The target is the host cell division inhibitor Icd-like protein from Gammaproteobacteria, possibly a single domain of it: MREQPPTRHRPTLYLVYATPLADGRTVKDTVAARDEDEAYQKARELYPRDRFAVTVYLQSADDD

The starting binder is an antibody Fv, with heavy and light chains each numbered sequentially: VH: EVQLVESGGGVVQPGGSLRLSCVASGFTFSRSSMNWVRQAPGKGLEWVAFVSKYGYEEYYAESVRGRFTISRDDSKNTVFLQMDSLRPEDTAIYYCAKGLEKPRGGNLMIGIDHWGQGTLVTVSS VL: QSALTQPASVSGSPGQSITISCTGTSSDVGGFESVSWYRQHPGEAPKAIIFDASIRASGISNRFSGSKFGNTASLTISGLQAEDEADYYCAALNLKTYALFGGGTKVTVL

The site has two parts. A target helix presents acidic Glu36 and Asp37, followed by Tyr40 and Arg44, with loop residue Arg49 nearby. The target's strands offer Leu15, Tyr17, Thr19, Lys28 and the stretch from Ala53 to Tyr57, bordered by a loop around Gly24. Heavy CDR-H2 faces the helix, while heavy CDR-H3 and the light chain cover the strands. Every structure and outcome here is predicted, and none has been measured.

## Candidate 1

Heavy Y56D, heavy L108F and light G30S together rank worse than the starting design, our current lead. The model cannot place this variant reliably. Heavy Tyr56 lay against target Glu36, Asp37 and Tyr40, so an aspartate there may be repelled by the acids, though the other swaps could also contribute.

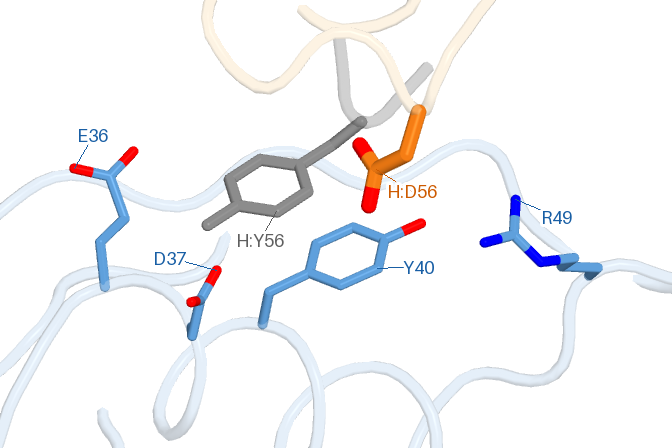
Heavy Y56D overlaid on the earlier pose near target Glu36, Asp37, Tyr40 and Arg49, with the old side chain gray, the new one orange and target residues blue. Only one of the repeated predictions is pictured each time, with dashes for its possible hydrogen bonds; the description keeps to bonds found in a majority of the models.

## Candidate 2

Heavy E101I leaves the ranking about the same. Like the glutamate, isoleucine rests against target Tyr57, and it adds a backbone hydrogen bond there. Light Phe32 reaches target Arg25, but heavy Lys53 loses its packing with Tyr57, so gains and losses may cancel.

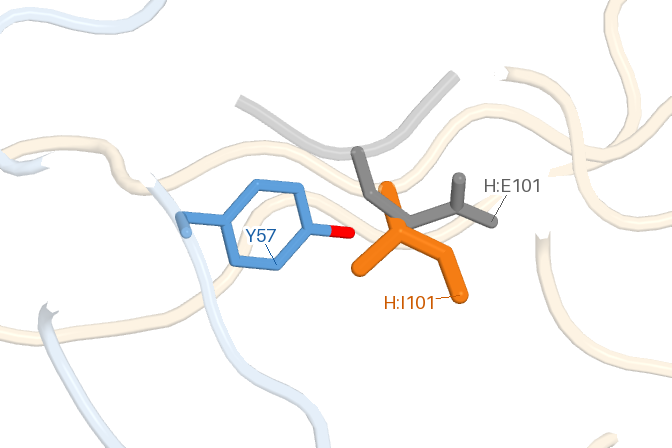
Heavy E101I beside target Tyr57.

## Candidate 3

With heavy S32H, heavy E101I and light K96R, the ranking hardly moves. Light Lys96 touched target Thr19 and Leu21. Arginine keeps Leu21, hydrogen bonds to the surrounding loop backbone and pairs with target Asp23. Heavy His32 makes no lasting contact, and heavy Leu108 leaves target Tyr57. Extra polar contacts need not improve a design.

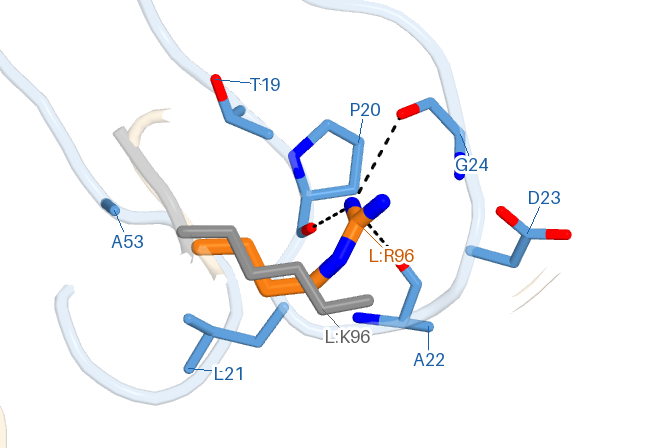
Light K96R with target Thr19 through Gly24 and Ala53.

## Candidate 4

Heavy K53R ranks level with the current lead. The lysine formed a salt bridge with target Glu36 and a hydrogen bond to the target Val56 backbone. Arginine gives up both, stays against target Tyr57 and pairs with target Asp63, as does heavy Arg31. This looks like an even exchange of acidic partners.

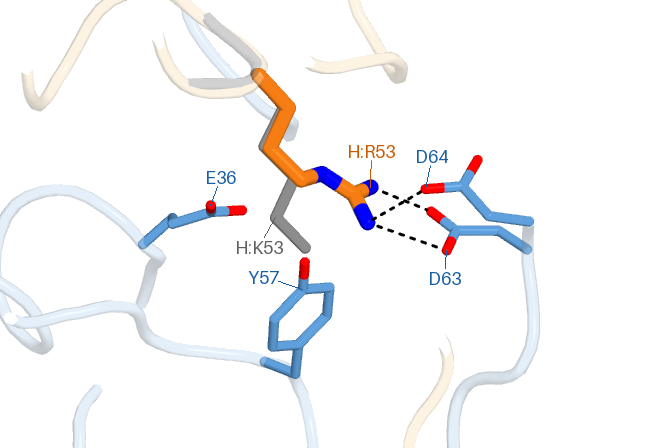
Heavy K53R with target Glu36, Tyr57, Asp63 and Asp64, the old binder overlaid on the new pose.

## Candidate 5

Combining heavy Y54R, Y56N and E101V makes the design less likely to bind, by the model. No dependable complex emerges. Both tyrosines lay against target Glu36, so losing their broad rings may weaken the fit to the helix, but no swap is isolated.

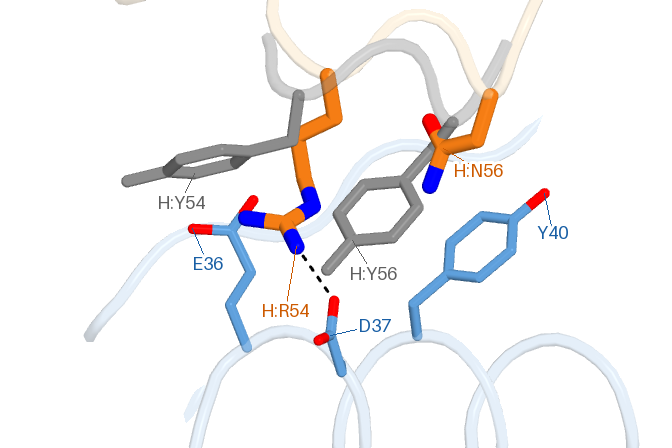
Heavy Y56N and Y54R near target Glu36, Asp37 and Tyr40.

## Candidate 6

Heavy Y54I, heavy G106A and light E33R rank worse, and the pose is uncertain. Light Glu33 hydrogen bonded to target Thr26, and an arginine there could be repelled by target Arg25. Alanine might also restrict the backbone of heavy Gly106, which bonded to target Lys28.

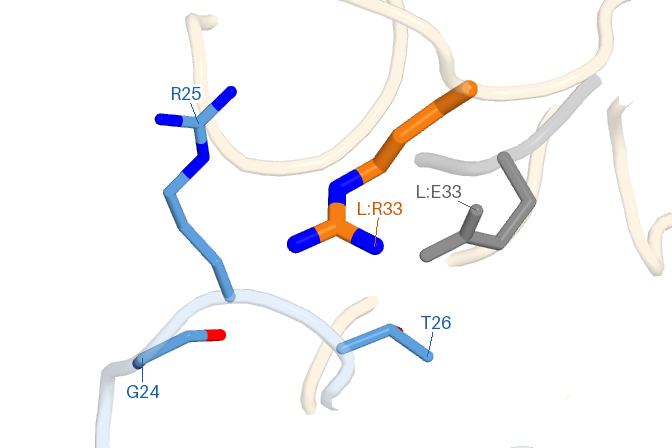
Light E33R overlaid on the earlier pose near target Gly24, Arg25 and Thr26.

## Candidate 7

Heavy Y56L, light G30S and light K96P produce no real change in rank. Heavy Leu56 keeps target Tyr40 but lets go of Glu36 and Asp37. Light Pro96 sits against target Ala53, light Ser30 grazes the Gly24 loop, and light Leu95 trades target Tyr17 for a backbone bond to Thr19. In this combination, heavy Tyr56 is dispensable.

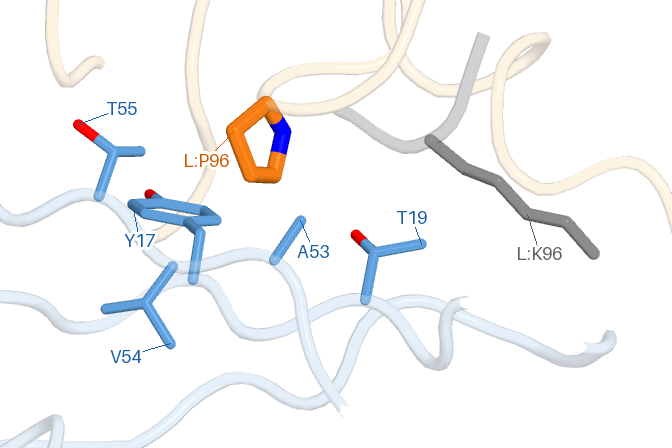
Light K96P with target Tyr17, Thr19 and Ala53 through Thr55, the old binder overlaid on the new pose.

## Candidate 8

The model ranks heavy Y56F, heavy E57R and light K96F worse. It finds no reliable placement. Heavy Glu57 formed salt bridges with target Arg44 and Arg49, making its charge reversal a natural suspect. Heavy Phe56 also lacks the hydroxyl suited to bonding with target Asp37.

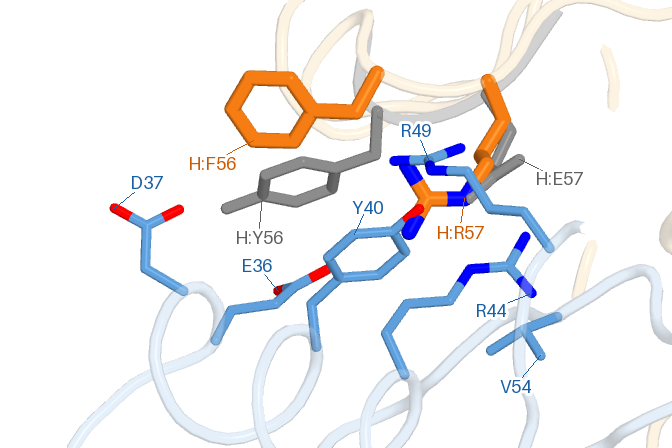
Heavy Y56F and E57R overlaid on the earlier pose near target Glu36, Asp37, Tyr40, Arg44 and Arg49.

## Candidate 9

Heavy Y56R makes the design far more likely to bind, by the model, and it becomes the current lead. Arginine preserves the packing against target Glu36 and Tyr40, forms salt bridges with Glu36 and Asp37, and adds a backbone hydrogen bond to target Arg49. Heavy Lys53 and Tyr54 lose some packing with Glu36. This lone swap earns the credit, probably because its long stem replaces the ring's surface while its positive tip complements the acids.

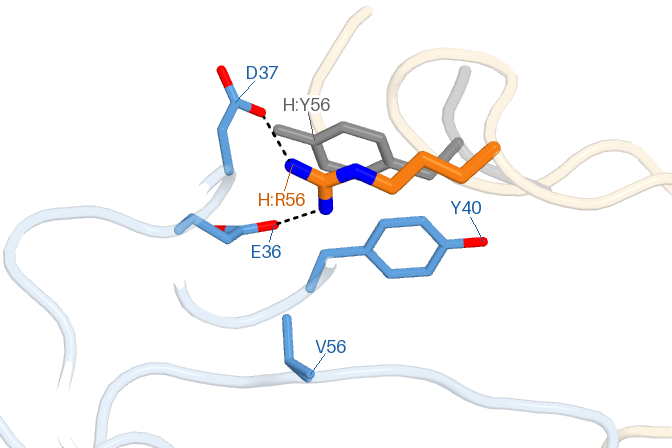
Heavy Y56R with target Glu36, Asp37, Tyr40 and Val56.

## Candidate 10

Heavy R31P, K53W and P103N rank far worse than the new lead, with no trustworthy pose. Tryptophan cannot reproduce the salt bridge from heavy Lys53 to target Glu36. Polar asparagine may also suit target Leu15, Tyr17 and Tyr57 less well than the proline ring that nestled among them.

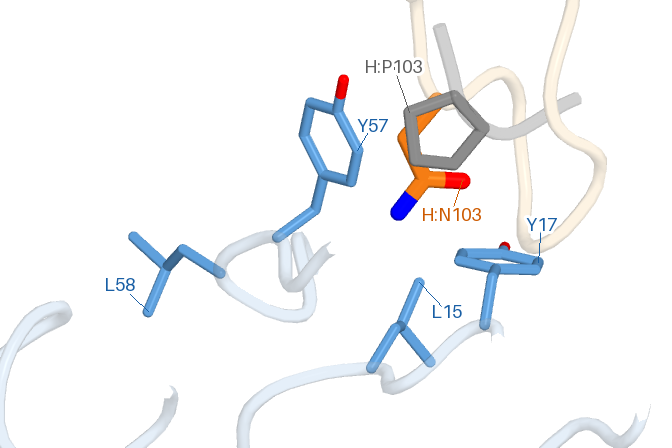
Heavy P103N overlaid on the earlier pose near target Leu15, Tyr17, Tyr57 and Leu58.

## Candidate 11

With heavy K53N, Y54W and L108E, the design is far less likely to bind, by the model. Its placement is unresolved. Heavy position 53 again loses its charge, and an acid replaces the leucine that lay against target Tyr17 and Tyr57. Burying that acid would plausibly be costly.

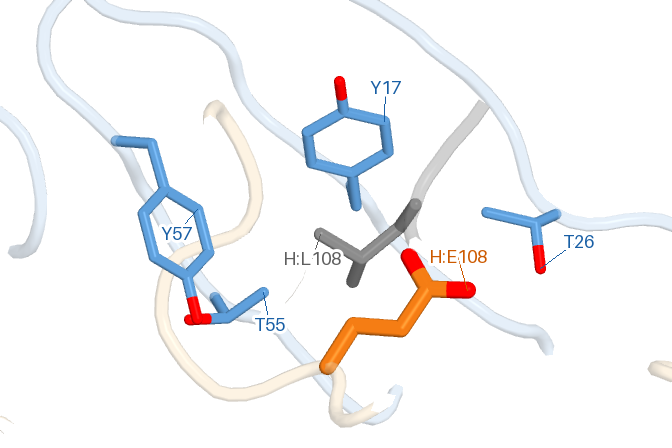
Heavy L108E overlaid on the earlier pose near target Tyr17, Thr26, Thr55 and Tyr57.

## Candidate 12

Heavy G106A, heavy L108Q and light L95F also rank far worse. The model settles on no clear complex. Both leucines covered the target's strands, where glutamine may be too polar and phenylalanine too bulky, though the glycine swap could matter too.

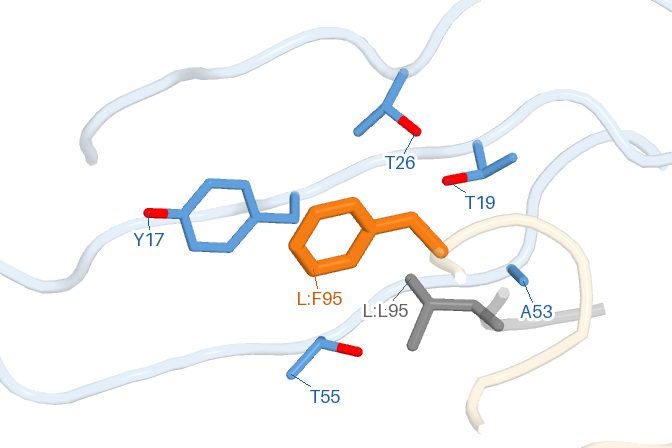
Light L95F near target Tyr17, Thr19, Thr26, Ala53 and Thr55.

## Candidate 13

Heavy G105R ranks about the same. Neither glycine nor arginine touches the target consistently, which suggests that added positive charge does little without a partner.

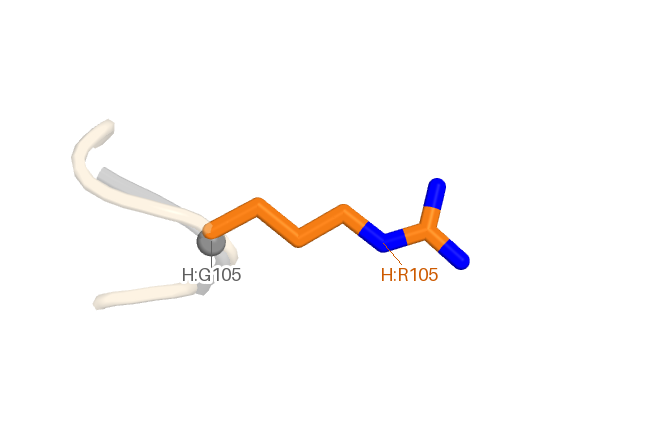
Heavy G105R, with no target residue close enough to draw.

## Candidate 14

The ranking is far worse with heavy R56Y, G106S and N107S, and the pose is doubtful. Restoring tyrosine removes the charge that paired with target Glu36 and Asp37, undoing a large gain. The serines may additionally disturb the hydrogen bonds to target Lys28.

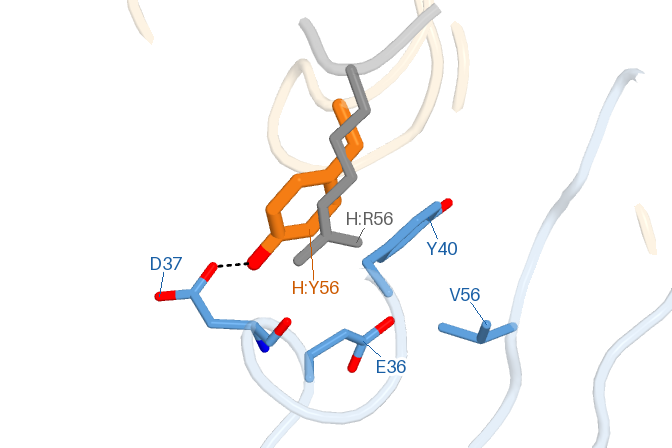
Heavy R56Y near target Glu36, Asp37, Tyr40 and Val56.

## Candidate 15

Heavy Y59F, heavy N107D and light L95Y leave the design far less likely to bind, by the model. No convincing pose forms. Another ring at light position 95 may crowd the target's strands. Yet heavy Asp107 could in principle pair with target Lys28, and the old contacts do not settle the cause.

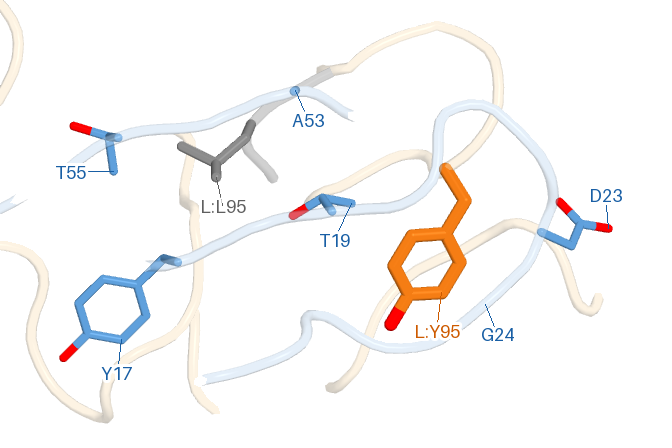
Light L95Y overlaid on the earlier pose near target Tyr17, Thr19, Ala53 and Thr55.

## Candidate 16

Heavy E101M, heavy G105R and light G30N rank better and become the current lead. Heavy Glu101 only brushed target Tyr57, whereas methionine lies against it and adds a backbone hydrogen bond. Light Asn30 newly bonds to the target Gly24 backbone, and light Leu95 reaches target Val54. Heavy Arg105 still has no steady partner and was neutral alone, so the other swaps are likelier contributors. Neither is isolated, and isoleucine at heavy 101 made similar contacts earlier without a gain.

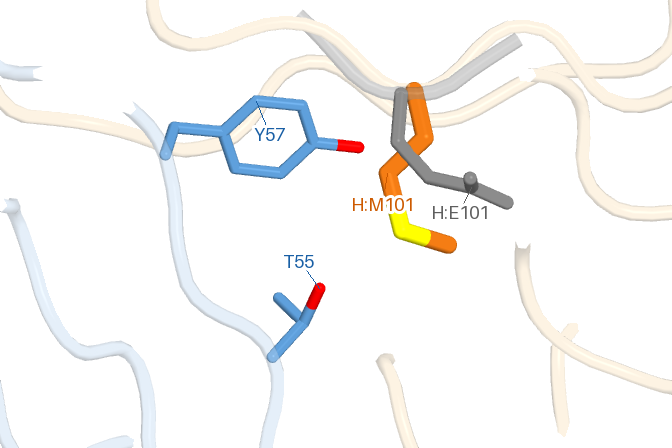
Heavy E101M beside target Thr55 and Tyr57.

## What the target wants

The best design carries heavy Y56R, E101M and G105R with light G30N. It ranks far better than the start, and its predicted interface is moderately confident.

Its sequence is: VH: EVQLVESGGGVVQPGGSLRLSCVASGFTFSRSSMNWVRQAPGKGLEWVAFVSKYGREEYYAESVRGRFTISRDDSKNTVFLQMDSLRPEDTAIYYCAKGLMKPRRGNLMIGIDHWGQGTLVTVSS VL: QSALTQPASVSGSPGQSITISCTGTSSDVNGFESVSWYRQHPGEAPKAIIFDASIRASGISNRFSGSKFGNTASLTISGLQAEDEADYYCAALNLKTYALFGGGTKVTVL

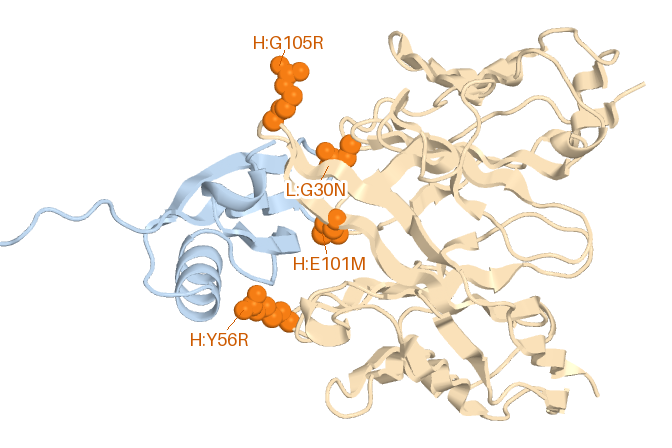
The final complex, with the target pale blue, the binder pale orange and side chains that differ from the start as orange spheres.

At the helix, the predictions favor matched charges. The clearest evidence is for heavy Arg56 against target Glu36 and Asp37. Beside it, the lead retains a basic residue at heavy 53 and acidic heavy Glu57 facing target Arg44 and Arg49.

Across the strands, they favor moderately sized nonpolar side chains: heavy Pro103, Leu108 and possibly Met101 around target Tyr57, and light Leu95 over target Thr19 and Ala53 through Thr55. Hydrogen bonds from heavy Asn107 and light Asn30, Glu33 and Lys96 line the edges, although light position 96 tolerates some variety.

They disfavor placing like charges together, polar groups at heavy 103 or 108, aromatic rings at light 95, and replacing heavy Gly106. These cautions come from combined swaps with uncertain poses, so each remains an inference.